Mutations in a minibinder against a putative glutathione transferase

The target was a putative glutathione transferase from Pentapetalae.

Target sequence: MKIFPPIVDALCSEGKEQEEAIVKARENLKYLQEELKGKKFFAGKQIGFADIALRWLAHHENVFEEEAASMKLIAEAEFPLLSQWQKTLSDAPIFKENWPPKDKLVTKFQAIHEHELVKKLKKGAPK

Starting binder: MSERERDILILLALIRRINRLLMPEDPDDPEDNARFIRGIRLIGDFARVGLEKERRRLRRRGQ

Co-folded model of the target and the binder:
Amino acid sequence: MKIFPPIVDALCSEGKEQEEAIVKARENLKYLQEELKGKKFFAGKQIGFADIALRWLAHHENVFEEEAASMKLIAEAEFPLLSQWQKTLSDAPIFKENWPPKDKLVTKFQAIHEHELVKKLKKGAPK
Amino acid sequence: MSERERDILILLALIRRINRLLMPEDPDDPEDNARFIRGIRLIGDFARVGLEKERRRLRRRGQ
């Protein structure tokens, strides 16, 4: 369950809770990089389910990092295998033709963040 | 239909579903925001399942 849930947790929180979500995201990236050792794709020699799902989620994560977190989670120096994997998949037309526009993602992230924080304030509870 | 052709069709169907689930739509619609959040979580589960299948293959090949 835990591959990219931290982006959702970060969108729906702020402060210390958000920082904890980012720490968990880095731990997940370490596990993903270990999974890529000795392979071109997560599914081996050919693209499979995991590669498609993770590449889409990585796109959302990259946009979130640039606009919301002011950080790089998938830096080439720290995650060379993941970085190369992203580049390899980015050139495929099936991904390029279907990427969500960056400006729409930023607008959606801002809207979710705002609505979720307002929801928590109305409840007055720590959930 | 061969197994490879079926695999390609399944992957194309998955790509179309992911695009629908993770495409940002109306930011002022709370129902679309909930759909978007659920989509991210669902695709994360697909990724986890896929990674577990690959780990099983590696255990069979050589640990």

All structures and changes in binding reported here came from a computational model that scored predicted interfaces, and none was measured.

The first design, E54D+L58M, was superior to the starting binder by the score. Both positions lay late in the binder's second helix. L58 had only grazed target K39, whereas methionine packed against target K39 and A43, and the shortened acid at 54 kept its contact with target A43. The longer, flexible methionine may have covered this loop better, although neither mutation was tested alone. This design became the baseline.

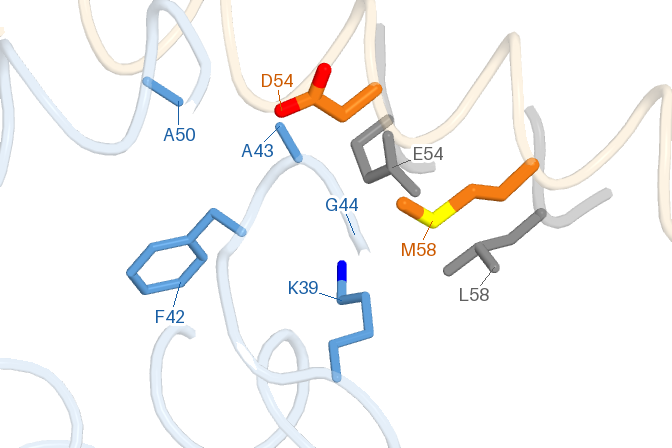
E54D+L58M near target K39 and A43, with old side chains in gray, new ones in orange and target residues in blue. Dashes in these pictures mark polar contacts in a single prediction; some don't hold up in repeat predictions, and the text doesn't count them.

G44M+M58Y was predicted to be harmful. Methionine at 44, in the middle of the second helix, reached target F4, P5, V8 and L57, where glycine had made little contact. Tyrosine at 58, however, kept target K39 and lost A43. The rigid ring may have fitted the loop poorly, or methionine may have crowded its site. The baseline was retained.

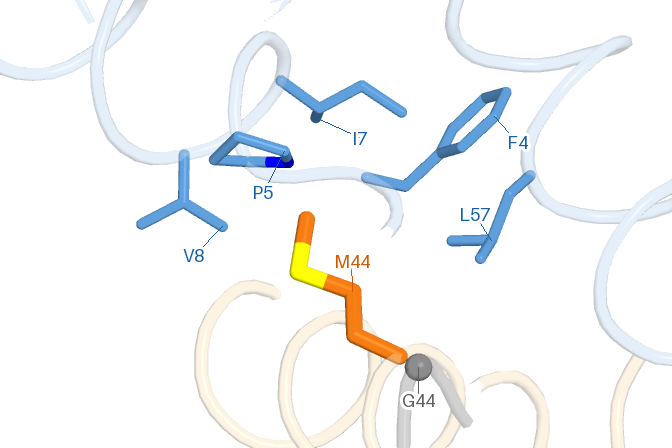
G44M with target F4, P5, V8 and L57.

The next design, I40T+R48G, was inferior to the baseline. In the second helix, I40 had packed on target V8, and threonine touched target F4 and W56 as well. Position 48 scarcely met target M1 in either form. Placing a hydroxyl among nonpolar groups could have been costly, as could putting glycine in a helix, and the pair was discarded.

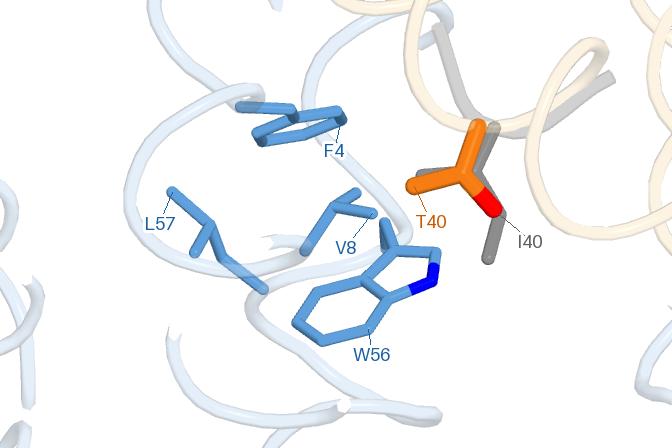
I40T with target F4, V8, W56 and L57.

A deleterious effect was predicted for E25D+F46D. In the loop between the binder's helices, D25 gained a backbone hydrogen bond to target K108. In the second helix, F46 had packed against target F49, but aspartate gave this up and merely brushed target A53. Replacing an aromatic contact with a charge beside a nonpolar surface was the likelier cause. Neither mutation was kept.

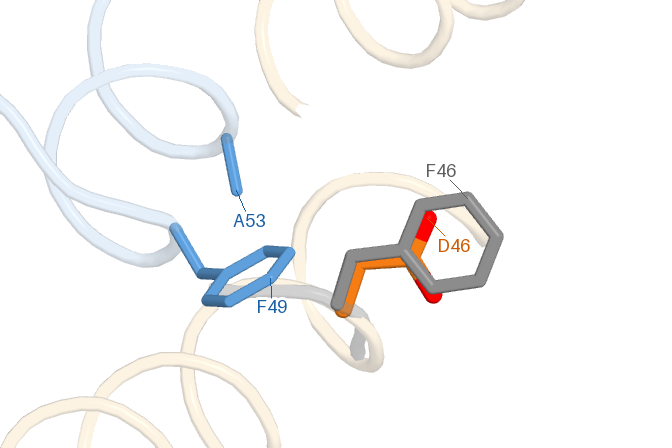
F46D with target F49 and A53.

I18F+E25K was predicted to be neutral. In the first helix, phenylalanine preserved the contact of I18 with target W56 and exchanged target I52 for A53. Residue 25 remained at the fringe of target K108 despite its reversed charge. One hydrophobic contact had apparently substituted for another, and the baseline stood.

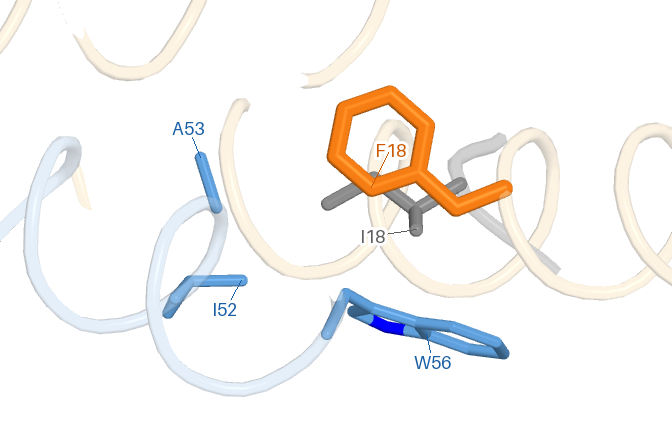
I18F with target I52, A53 and W56.

By the score, D32Q+I43Q was far inferior. The model could not place this binder with confidence, so only the former contacts could be interpreted. Both came from the second helix: D32 had formed a salt bridge with target K108, and I43 had packed on target A53 and L57. Glutamine offered neither the charge nor the nonpolar surface, and either loss might have mattered. The design was rejected.

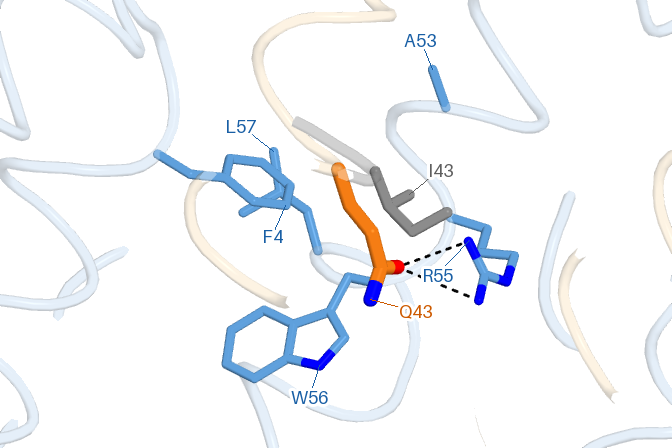
The site of I43Q, with target A53, W56 and L57.

P27I+I40S was predicted to be deleterious and was set aside. Isoleucine touched target T107 as the loop proline had, while serine at 40 lost the packing on target V8. Both small polar replacements of I40 had thus appeared in inferior designs, suggesting a preference for a hydrophobic residue, although removing proline could also have loosened the loop.

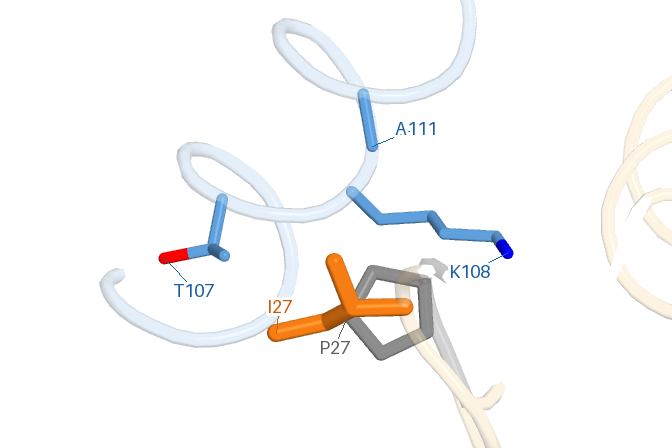
P27I with target T107, K108 and A111.

For N33V+A47L the prediction was strongly harmful, and no reliable binding arrangement emerged. In the baseline's second helix, N33 had hydrogen-bonded to target K108 and packed on I112, while A47 lay against target L54. Valine could not form that side-chain bond, and leucine may have been too large for the space held by alanine. The baseline was unchanged.

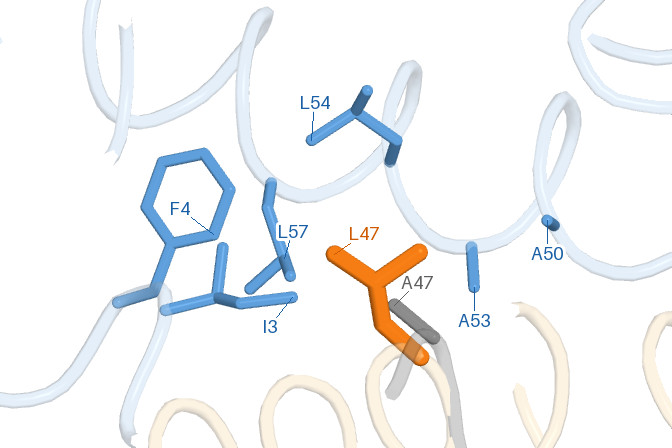
The site of A47L, with target A50, A53, L54 and L57.

D32K+L51I was inferior to the baseline and was dropped. Lysine at 32 made no stable contact, replacing the salt bridge to target K108 with a like charge. Farther along the helix, L51 had packed against target F42, A50 and L54. Isoleucine kept F42 and touched target E35 but lost the other two, perhaps because it branches closer to the backbone.

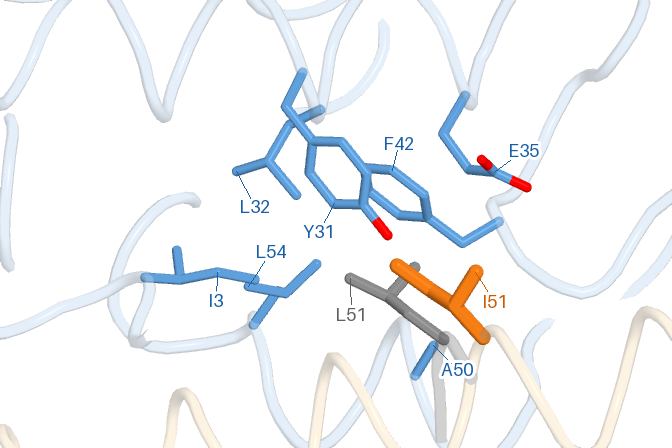
L51I with target E35, F42, A50 and L54.

The conservative pair D32E+F36Y was predicted to be harmful. Glutamate retained the charge but not the salt bridge to target K108. F36, in the second helix, had sat among target H60, L105, K108, F109 and I112. Tyrosine gained a hydrogen bond to target W56 but lost H60 and L105. Exact side-chain dimensions seemed to matter in this region, and neither mutation was adopted.

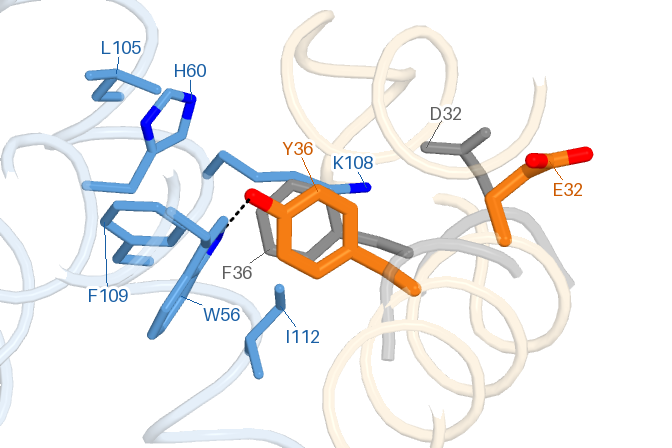
D32E+F36Y with target W56, H60, L105, K108, F109 and I112.

F36Q+R55K was predicted to be severely deleterious, and the position of the binder became uncertain. Glutamine removed the ring from the largely hydrophobic site around target L105, F109 and I112. Lysine preserved the charge with which R55, late in the second helix, had paired with target E35. Loss of the ring was therefore the more plausible cause, and the baseline remained.

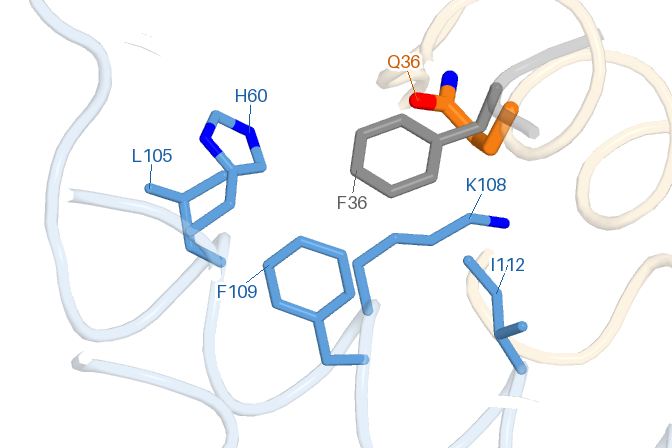
The site of F36Q, with target H60, L105, F109 and I112.

L22G+D45E was predicted to be helpful. At the end of the first helix, L22 had packed on target W56 and H60, and glycine retained only the backbone hydrogen bond to H60. Nearby, binder M23 gained contact with target W56, and binder N19 bonded to the backbone of target N98. Residue 45 had no steady partner in either form. Glycine may have let its neighbours settle differently, though its contribution was not isolated. Both mutations entered the baseline.

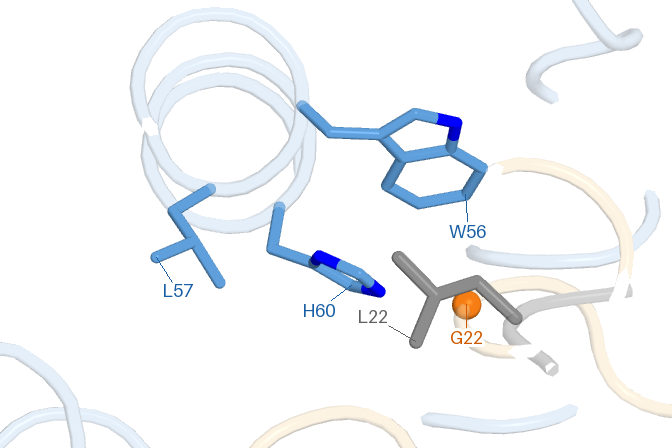
L22G with target W56, L57 and H60.

Against this baseline, P24A+L51K was inferior by the score. Loop residue P24 had packed on target K104 and K108, whereas alanine only skimmed K108. Lysine at 51 formed a salt bridge with target E35 but lost target F42 and L54, and the binder shifted on the target. The ion pair may not have compensated for the lost packing, and the design was not retained.

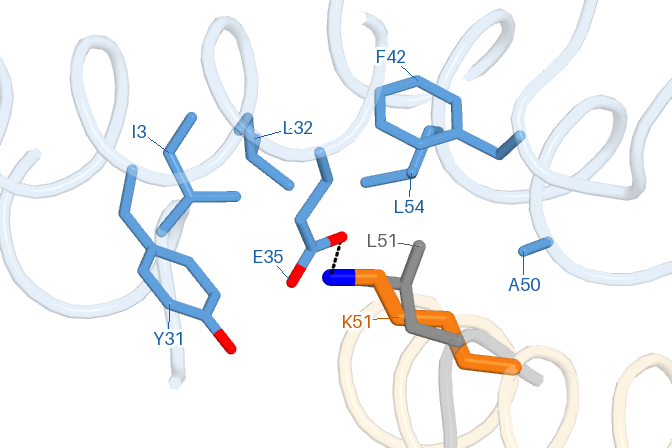
L51K with target E35, F42, A50 and L54.

P24A+E25D was predicted to be beneficial. Alanine made no lasting contact, but D25 formed a salt bridge with target K104, whereas E25 had lacked a steady partner. Removing proline may have allowed the loop to present the shorter acid to this lysine. Since both mutations had also occurred in inferior designs, their value appeared to depend on context, and L51K became the likelier liability in the preceding design. This pair was carried into the baseline.

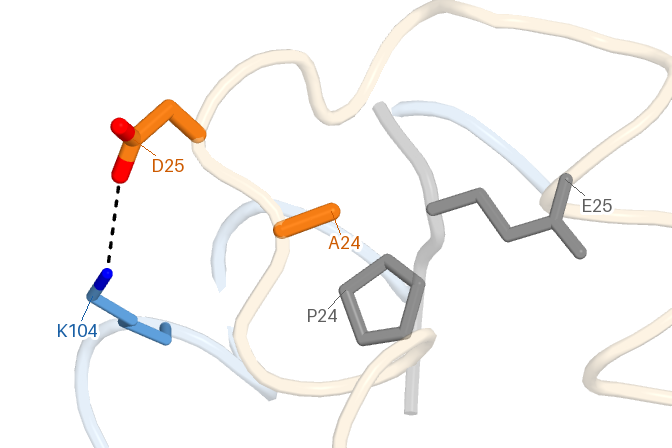
P24A+E25D with target K104, the old binder laid onto the new pose.

The model predicted P30E+G44A to be harmless but no improvement. At the start of the second helix, glutamate packed against and hydrogen-bonded to target H115, which proline had hardly reached. Alanine at 44 packed on target L57. The contacts did not explain why these additions brought no gain, and the baseline was kept.

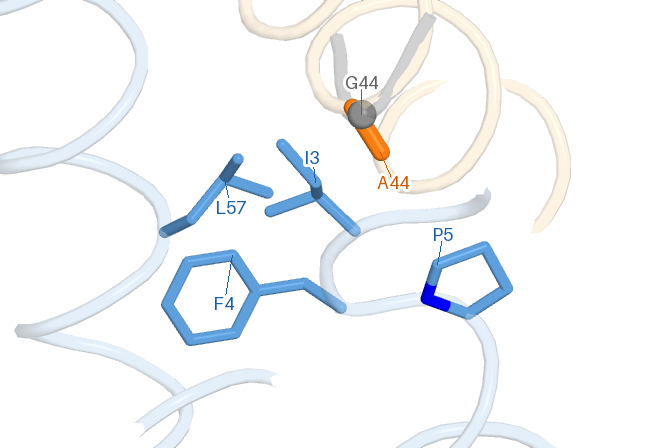
G44A with target I3, F4, P5 and L57.

G50L+D54M was much inferior by the score and was discarded. In the second helix, G50 had lightly touched target F49 and A50, and leucine packed on both. Methionine at 54 contacted target F42 in place of A43. Binder L51 lost target A50, and binder R57 lost its hydrogen bond to the backbone of target A43, suggesting that the added bulk had displaced the helix.

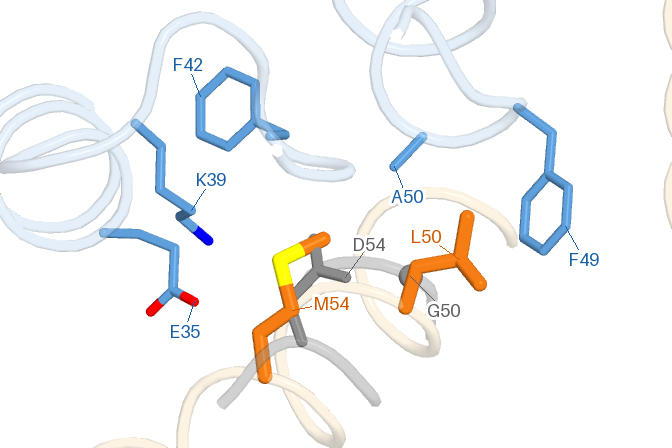
G50L+D54M with target F42, F49 and A50, the old binder laid onto the new pose.

F46I+G50L was predicted to be strongly deleterious. Leucine again packed on target F49 and A50, while isoleucine lost the contact of F46 with target F49. The salt bridge between binder D25 and target K104 also disappeared. The recurrence of G50L in a much poorer design suggested that there was little room at 50, although its partners could have contributed each time. The baseline did not change.

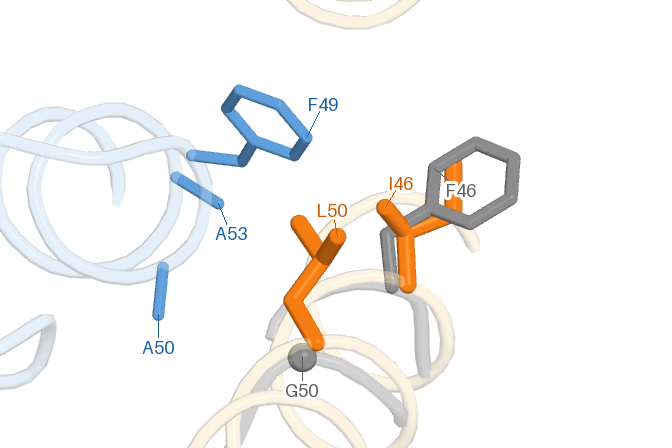
F46I+G50L with target F49, A50 and A53.

The best design overall was therefore L22G+P24A+E25D+D45E+E54D+L58M, which was far superior to the starting binder by the score and had a confidently predicted interface.

Final binder: MSERERDILILLALIRRINRLGMADDPDDPEDNARFIRGIRLIGEFARVGLEKDRRRMRRRGQ

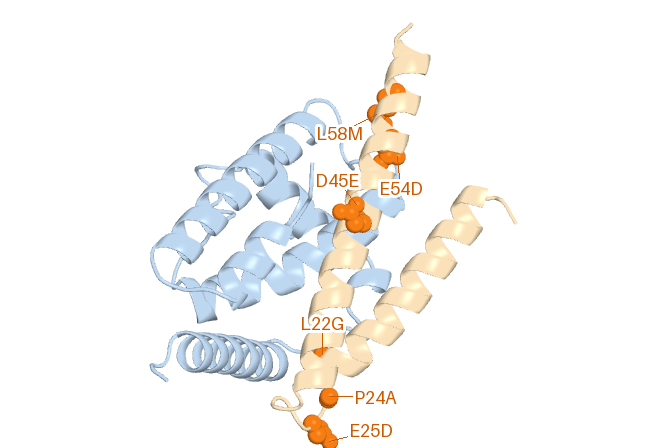
The final complex, with the target in pale blue, the binder in pale orange and side chains that differ from the start as orange spheres.

The predictions favored a hydrophobic interface carried by both binder helices. From the first, I8, L11, I15 and I18 covered target F49, I52, A53 and W56, while N19 hydrogen-bonded to target W56 and the backbone of N98. Of these binder positions, only 18 was varied, and phenylalanine appeared tolerable there. From the second helix, the preferred residues were phenylalanine at 36 against target H60, L105 and F109, isoleucine at 40 and 43 against target V8, W56 and L57, phenylalanine at 46 against target F49, and leucine at 51 against target F42, A50 and L54. Small residues were favored at binder positions 44, 47 and 50.

Around this core, the predictions favored binder N33 and D32 near target K108, although the D32 salt bridge was absent from the final model. They also favored a loop with G22 and A24 that presented D25 to target K104, and D54 with M58 against target A43. Because mutations were made in pairs, these individual preferences remained inferences. The predictions argued against polar or charged replacements in the hydrophobic core, bulk where the second helix ran close to the target, and giving up established packing for a new hydrogen bond or salt bridge.